# Shaping a nanobody against the RRM domain of U2 snRNP protein B''

A phenylalanine in a target loop was the landmark of this site, touched by several side chains of the starting nanobody. Beside it lay other aromatic loop residues and a largely nonpolar helix face. The target was the RRM domain of the probable U2 small nuclear ribonucleoprotein B'' from Schizosaccharomyces pombe.

Target sequence: NTLYVNNLNDKINKNDLRTALYMLFSTYGTVVDIVALKTPKMRGQAHVVFFDPSAAAIAMKALKNFIFFGKEMKIQYAHS

Starting nanobody: EVQLVESGGGLVQAGGSLRLSCVASGINIEDEFLAWYRQPPGNERDWVATIFGALTIYADSVKGRFTVSRDNAKNTLYLQMNSLEPEDTATYYCWDEFKRIWGQGTLVTVSS

Computed backbone of the complex, before any changes:
């Protein structure tokens, strides 16, 4: 029920990024949490946690090739 | 049919201001993921600013000088451009990400 999102615009402050991701992904289901770290290793990356795994699957299909603030957002299932 | 039509471009001296308009038809812009992009002569299209709900976010190169807004009653997206520099010279495009639709573009030329 967690999506790993990368290739995000890392020039956007953490709070704006979380807000934008929340608004976007909430279209597909209830979002429980969004974790976006700006450390050198974790820049441009986020985890989006859905309440329902089916919402995560719908979001992944709907947002294929989605341009998010000038960069194509890449989405995959989180492993852990 | 969904259409986006830009206007307001023109020639302006450095330090000047312009307001661009993007009139939408066939959609309600209030619920859309809308952005301005620009394409400088001989270069690729660059992201300028995005508005989604109450959230507005800008590229670093225009932050503090450009403001994106919308008028839902007129179904129109605006880009207010202040303190223009020659480097802002480009064709400016309105973009709806959900619909994957571009406008035709409006040329802005900033002379020194």
């Amino acid at each position: 029920n967690t999506l790993y999102v990368n290739n995000l615009n890392d020039k956007i402050n953490k709070n704006d990024l979380r807000t934008a991701l929340y608004m976007l992904f909430s279209t597909y289901g209830t979002v429980v949490d969004i974790v976006a770290l700006k450390t050198p290793k974790m820049r441009g990356q986020a985890h989006v946690v859905f309440f329902d795994p089916s919402a995560a699957a719908i979001a992944m299909k709907a947002l294929k090739n989605f341009i998010f603030f000038g960069k194509e957002m890449k989405i995959q299932y989180a492993h852990s | 049919e969904v259409q986006l039509v830009e206007s307001g471009g023109g020639l302006v001296q450095a330090g000047g201001s312009l307001r661009l308009s993007c009139v939408a038809s066939g959609i309600n812009i209030e619920d859309e993921f809308l952005a301005w992009y620009r394409q400088p002569p001989g270069n690729e299209r660059d992201w300028v600013a995005t508005i989604f709900g109450a959230l507005t976010i800008y590229a670093d190169s225009v932050k503090g000088r450009f403001t994106v807004s919308r008028d839902n009653a007129k179904n129109t997206l605006y880009l207010q451009m202040n303190s223009l520099e020659p480097e802002d010279t480009a064709t400016y495009y309105c973009w709806d990400e959900f619909k994957r639709i571009w406008g035709q573009g409006t040329l802005v030329t900033v002379s020194s």

Numbering ran sequentially along each chain, without an antibody scheme. Binding was never measured; all structures and outcomes were computed predictions. Each design was built on the baseline, the best design up to that point.

## 1. F33V+E97S+R100L

In CDR1, Phe33 touched the target's Phe66, Phe68 and Phe69. In CDR3, Glu97 and Arg100 hydrogen-bonded to the target backbone at Ile67 and Lys64, respectively. It would seem that these mutations left predicted affinity about where it was, and the baseline stayed. All three positions lost contact, perhaps offset by gains elsewhere, including a hydrogen bond from binder Tyr37 to the backbone of target Gly70.

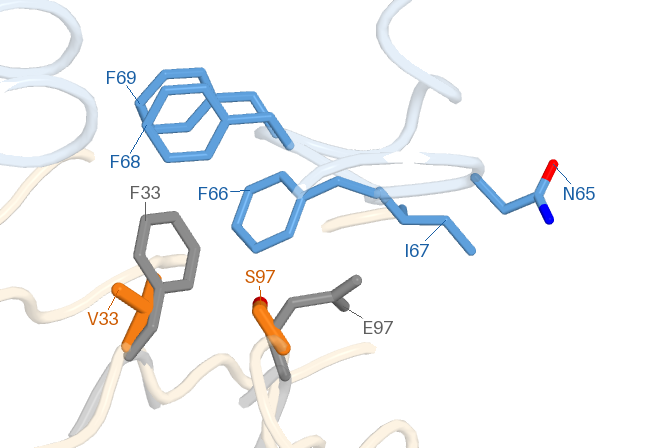
E97S and F33V near target Phe66 to Phe69, with old side chains gray, new ones orange and target residues blue. The close-ups each come from a single predicted structure, whose polar contacts are dashed; the text counts only contacts that most of the models share.

## 2. I57G+E97D+R100M

Ile57 in CDR2 rested against target Ile12, Asp16 and Phe69, while binder Glu97 and Arg100 held the loop backbone. Placed in the baseline, the mutations seemed unfavorable to modelled binding and were dropped. No reliable pose emerged, so contacts could not explain the result.

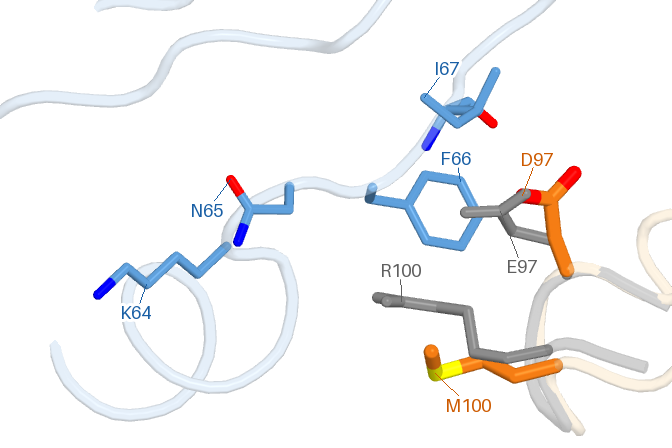
E97D and R100M beside target Lys64 to Ile67.

## 3. I57V

This mutation shortened the side chain touching target Ile12, Asp16 and Phe69. The predicted affinity roughly equalled that of the baseline, which was retained. Valine kept both nonpolar partners but left Asp16, and binder Asp60 formed a salt bridge with target Lys11. The extra carbon appeared dispensable.

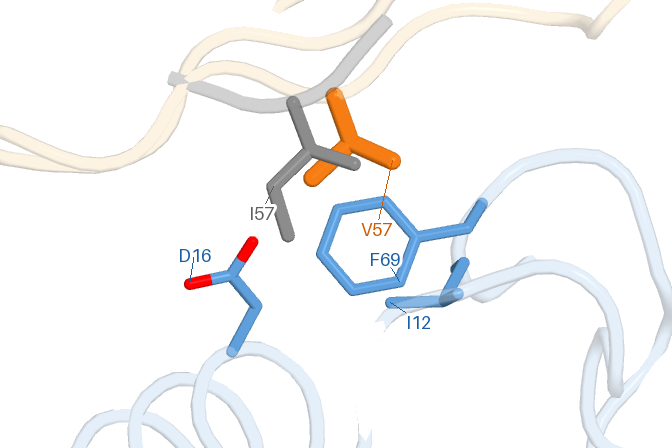
I57V with target Ile12, Asp16 and Phe69.

## 4. F52Y+G53A+L55I

These CDR2 positions faced the target helix: Phe52 touched its Met23 and Leu24, Gly53 grazed Met23, and Leu55 met Ala20. The predicted binding outlook was positive, and this became the baseline.

Tyr52 added target Phe69, Ala53 settled against Met23, and Ile55 spanned Asp16, Thr19, Ala20 and Phe69. The salt bridge from binder Asp60 also appeared. CDR2 probably bridged helix and loop more fully, although no single mutation could be credited.

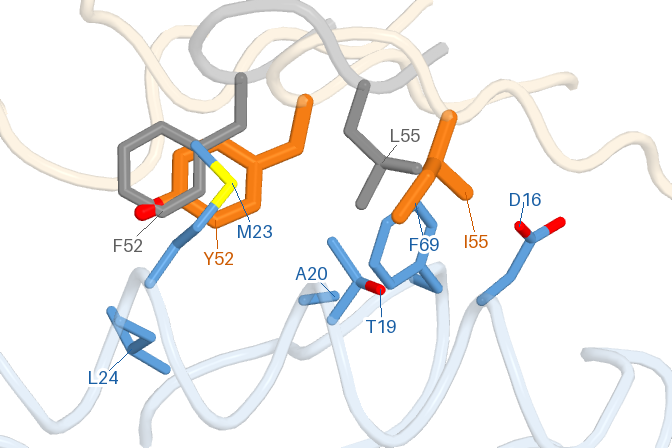
L55I and F52Y with target Asp16, Thr19, Ala20, Met23, Leu24 and Phe69.

## 5. I55L+I57V+E97N

Ile55 bridged the target's helix and Phe69, Ile57 touched its Ile12 and Phe69, and Glu97 met its Phe66 and Ile67. The combination was a predicted setback and was discarded. Leu55 reached only target Ala20 and Met23, while Val57 kept its partners and Asn97 kept the backbone hydrogen bond. Binder Phe33 and Tyr52 also left target Phe69, so poorer coverage of that ring was a plausible cause.

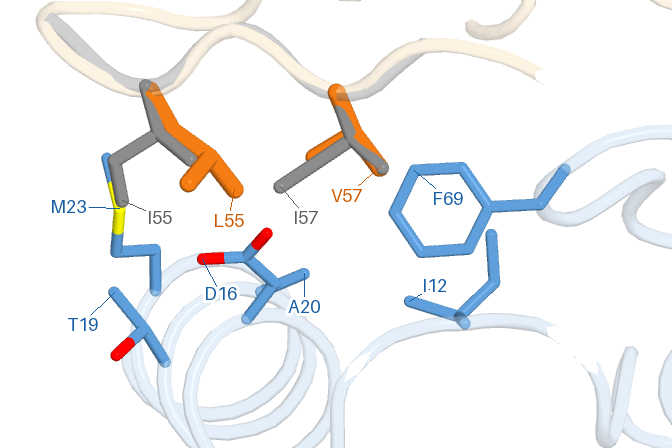
I55L and I57V near target Ile12, Ala20, Met23 and Phe69, with the old binder laid onto the new pose.

## 6. Y52R+I57V+E97L

Tyr52 lay against target Met23, Leu24 and Phe69, Ile57 against Ile12 and Phe69, and Glu97 against Phe66 and Ile67. The mutations appeared to leave computed affinity lower, so the baseline stood. The nanobody docked differently: Arg52 hydrogen-bonded to target Thr27 and the Met23 backbone, Val57 moved to Thr19, and Leu97 met Phe66 and Phe68 without bonding to Ile67. A charge on the nonpolar patch may have encouraged the shift.

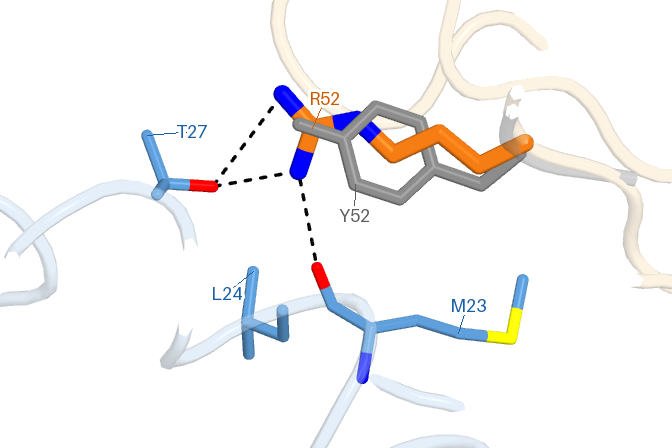
Y52R with target Met23, Leu24 and Thr27, the old binder overlaid on the new pose.

## 7. I57V

Ile57, touching target Ile12 and Phe69, was shortened alone again, now within the remodelled CDR2. In this baseline, the mutation seemed favorable to predicted binding and was carried forward. Valine touched the same residues, leaving the gain unexplained. Comparison with design 3 suggested that its effect depended on its neighbors.

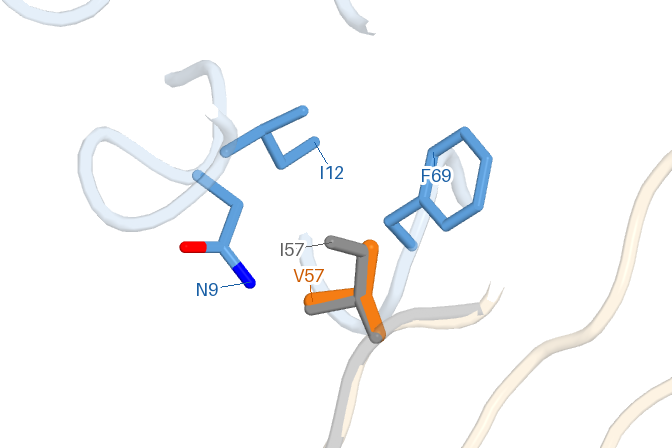
I57V with target Asn9, Ile12 and Phe69.

## 8. I55D

Ile55 sat against target Asp16, Thr19, Ala20 and Phe69. The predicted affinity with aspartate trailed far behind the baseline's, and the mutation was rejected. No dependable pose was found. A carboxylate here probably sacrificed nonpolar contact, was costly to strip of water and repelled target Asp16.

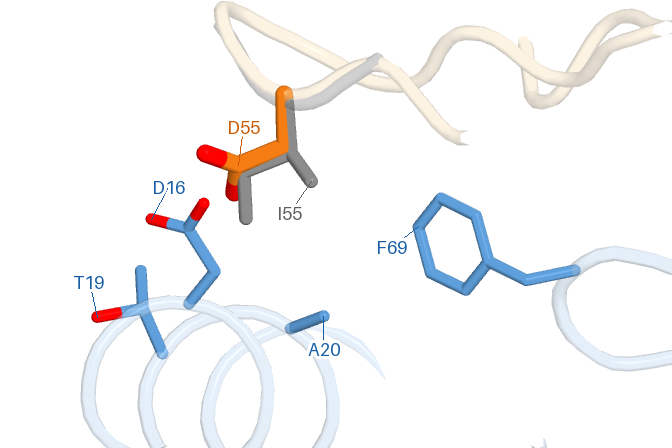
I55D near target Asp16, Thr19, Ala20 and Phe69, with the variant laid onto the earlier pose.

## 9. F33G+Y52M+I55K

Phe33 covered the target's aromatic loop, while Tyr52 and Ile55 linked its helix to Phe69. The computed binding outlook was strongly negative, and the baseline remained. The nanobody could not be placed with confidence, perhaps because several partners of target Phe69 had been replaced together.

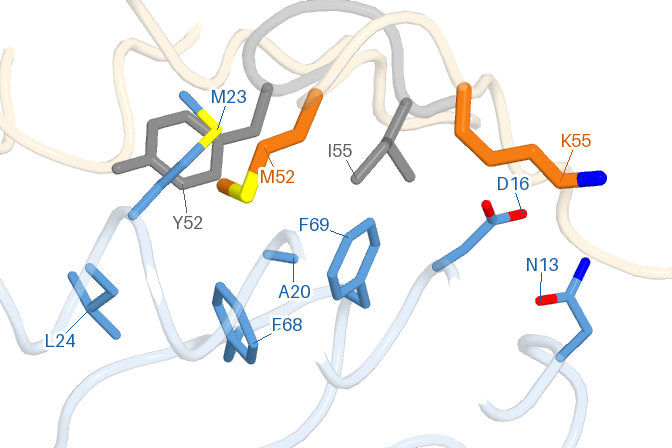
Y52M and I55K with target Asp16, Ala20, Met23 and Phe69.

## 10. Y52K+I55R+E97A

Tyr52 and Ile55 shared target Ala20 and Phe69, and Glu97 bonded to the target's Ile67 backbone. This was a large predicted setback and was not kept. In an altered pose, Lys52 touched target Met23 and hydrogen-bonded to Thr27, Arg55 lay along Tyr22 and Met23, and Ala97 retained only Phe66. Long, charged side chains seemed ill suited to the space between helix and loop.

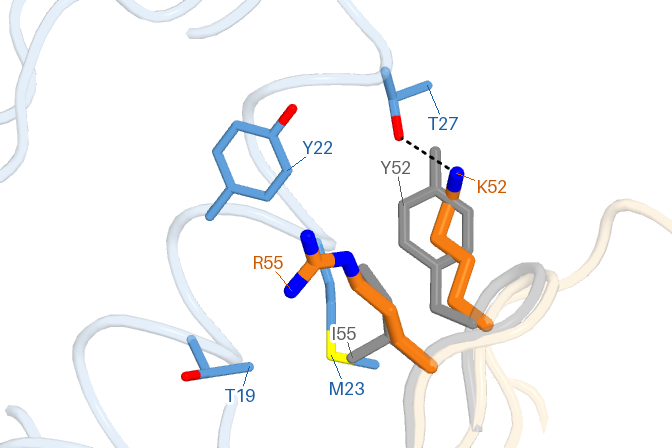
I55R and Y52K with target Thr19, Tyr22, Met23 and Thr27, the old binder overlaid on the new pose.

## 11. Y52F+I55L+E97N

Tyr52 and Ile55, both touching the target's helix and Phe69, reverted to their starting identities, and Glu97 beside target Ile67 became asparagine. It would seem that this left predicted affinity much lower, and the baseline held. Asn97 preserved the backbone bond, but Phe52 and Leu55 touched only the helix, and Phe33 lost target Phe69. As in design 5, conservative changes apparently uncovered that ring.

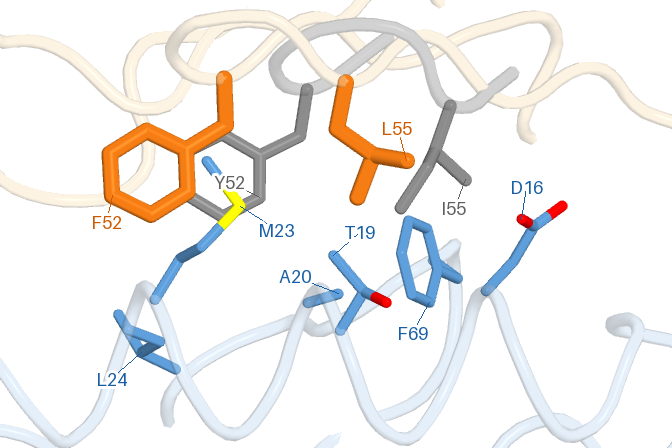
I55L and Y52F with target Ala20, Met23, Leu24 and Phe69.

## 12. Y52L

Tyr52 contacted target Ala20, Met23 and Phe69. Placed in the baseline, leucine seemed highly unfavorable to modelled binding and was dropped. It kept the helix contacts but missed Phe69. Binder Glu97 lost its bond to target Ile67, though Arg100 gained one to the target's Ala62 backbone. Hydrophobicity alone appeared insufficient without tyrosine's reach.

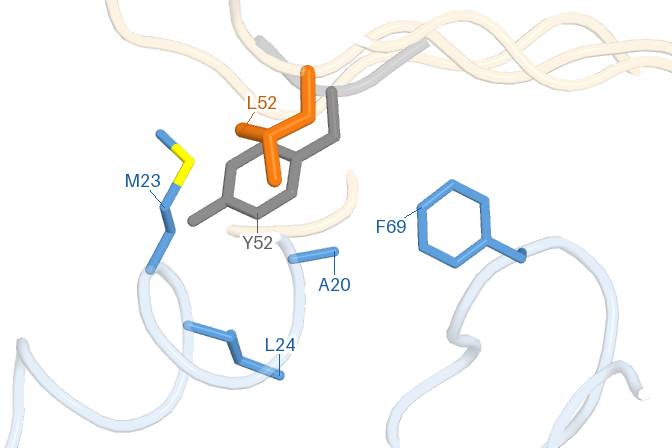
Y52L with target Ala20, Met23, Leu24 and Phe69.

## 13. E32S+A54G+E97S

Glu32 in CDR1 and Ala54 in CDR2 had no lasting target contact, whereas Glu97 touched target Phe66 and Ile67. The predicted affinity exceeded that of the baseline, and all three mutations were adopted.

Ser32 and Gly54 stayed off the target, Ser97 kept Phe66 and the Ile67 backbone bond, and binder Trp95 now met Ile67. The smaller serine may have made room, but its contribution was not isolated.

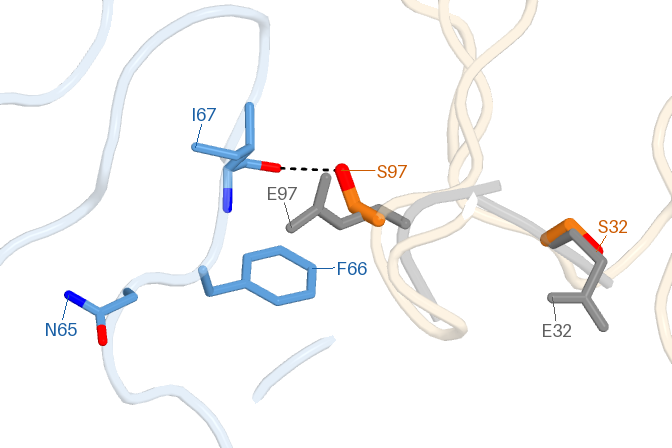
E97S and E32S with target Asn65, Phe66 and Ile67.

## 14. F33Y+T50A+S97G

Phe33 faced the target's aromatic loop, Thr50 in CDR2 touched its Phe69, and Ser97 bonded to its Ile67. The set was a predicted setback and was left behind. Tyr33 added hydrogen bonds to the target backbone at Ile67 and Phe69, and Ala50 still met Phe69, but Gly97 merely brushed Phe66. The new bonds apparently did not repay the accompanying losses.

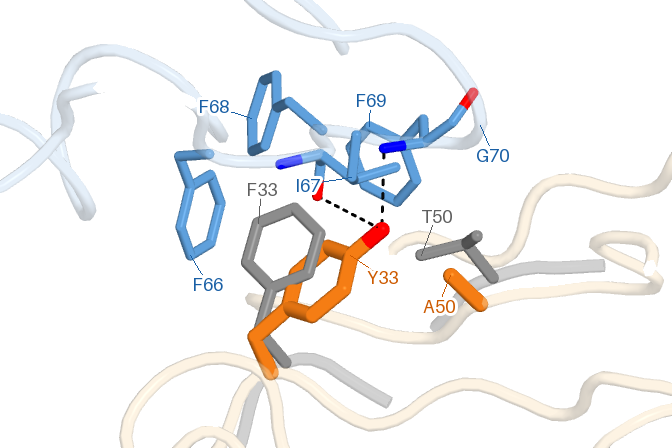
F33Y and T50A beside target Phe66 to Gly70.

## 15. T50I+I55K+F98I

Thr50 and Ile55 both touched target Phe69, and Phe98 in CDR3 joined target Leu24 and Phe66. The mutations appeared to leave expected affinity far lower and were rejected. No trustworthy pose resulted. Lysine at position 55 was a reasonable suspect, given the other charged variants there, but either companion could have contributed.

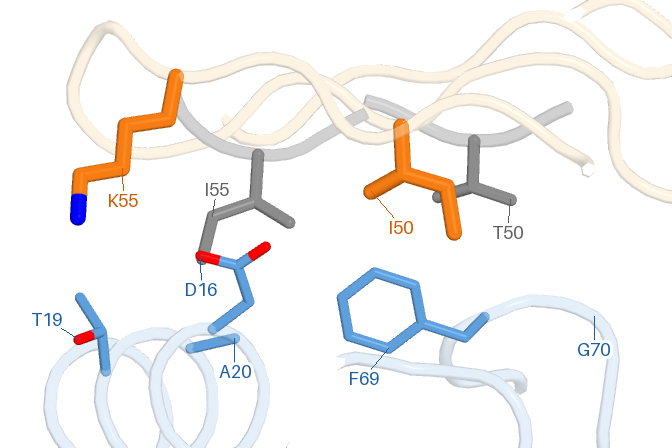
I55K and T50I with target Asp16, Thr19, Ala20, Phe69 and Gly70.

## 16. Y52V+Y58M+S97G

In this baseline, Tyr52 touched target Ala20, Met23, Leu24 and Phe69 and hydrogen-bonded to the Leu24 backbone. Tyr58 in CDR2 grazed target Lys11, and Ser97 bonded to target Ile67. The mutations seemed very unfavorable to predicted binding and were discarded. Val52 only skimmed target Ala20, Met58 made no lasting contact, and Gly97 lost the backbone bond. Grip on both helix and loop probably suffered.

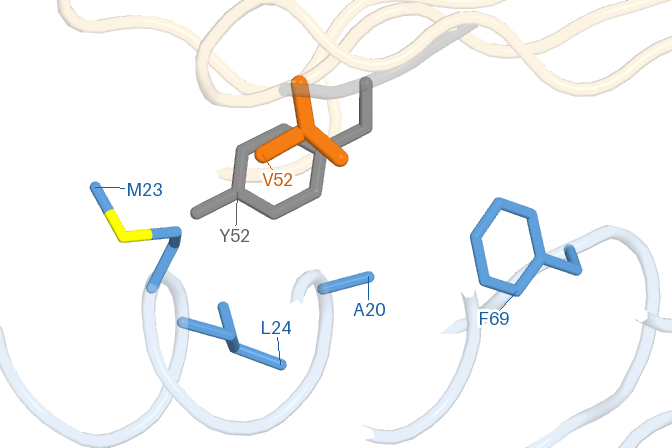
Y52V with target Ala20, Met23, Leu24 and Phe69.

## What the target wanted

Design 13 was the best overall, carrying E32S+F52Y+G53A+A54G+L55I+I57V+E97S. It was predicted to bind far better than the start, with a confidently modelled interface.

Final nanobody: EVQLVESGGGLVQAGGSLRLSCVASGINIEDSFLAWYRQPPGNERDWVATIYAGITVYADSVKGRFTVSRDNAKNTLYLQMNSLEPEDTATYYCWDSFKRIWGQGTLVTVSS

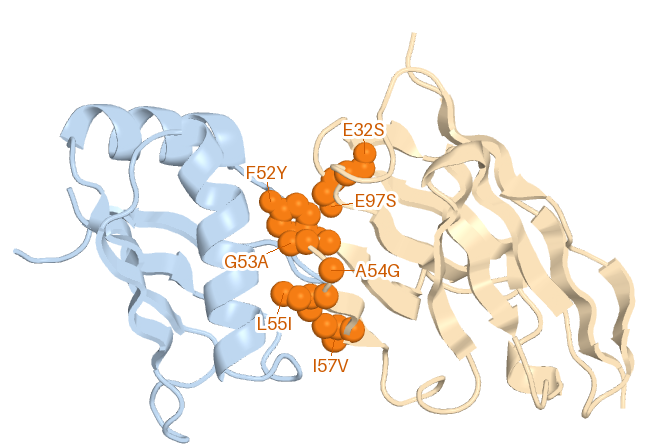
The final complex, with the target pale blue, the binder pale orange and side chains that differ from the start as orange spheres.

The predictions favored surrounding target Phe69 while covering the neighboring helix. Binder Tyr52 and Ile55 reached both surfaces, pointing to a long aromatic side chain at the first position and a branched nonpolar one at the second. Binder Phe33, Trp47, Thr50 and a compact Val57 completed the enclosure, while Ala53 met target Met23.

In CDR3, the favored arrangement placed aromatic Trp95 against target Ile67 and Phe98 against target Leu24 and Phe66, with small, polar Ser97 and Arg100 hydrogen-bonding to the loop backbone.

The predictions argued most directly against leucine at binder position 52 and aspartate at 55. Positive charges at either position, leucine at 55 and glycine at 97 also looked best avoided, although those changes were made only alongside others.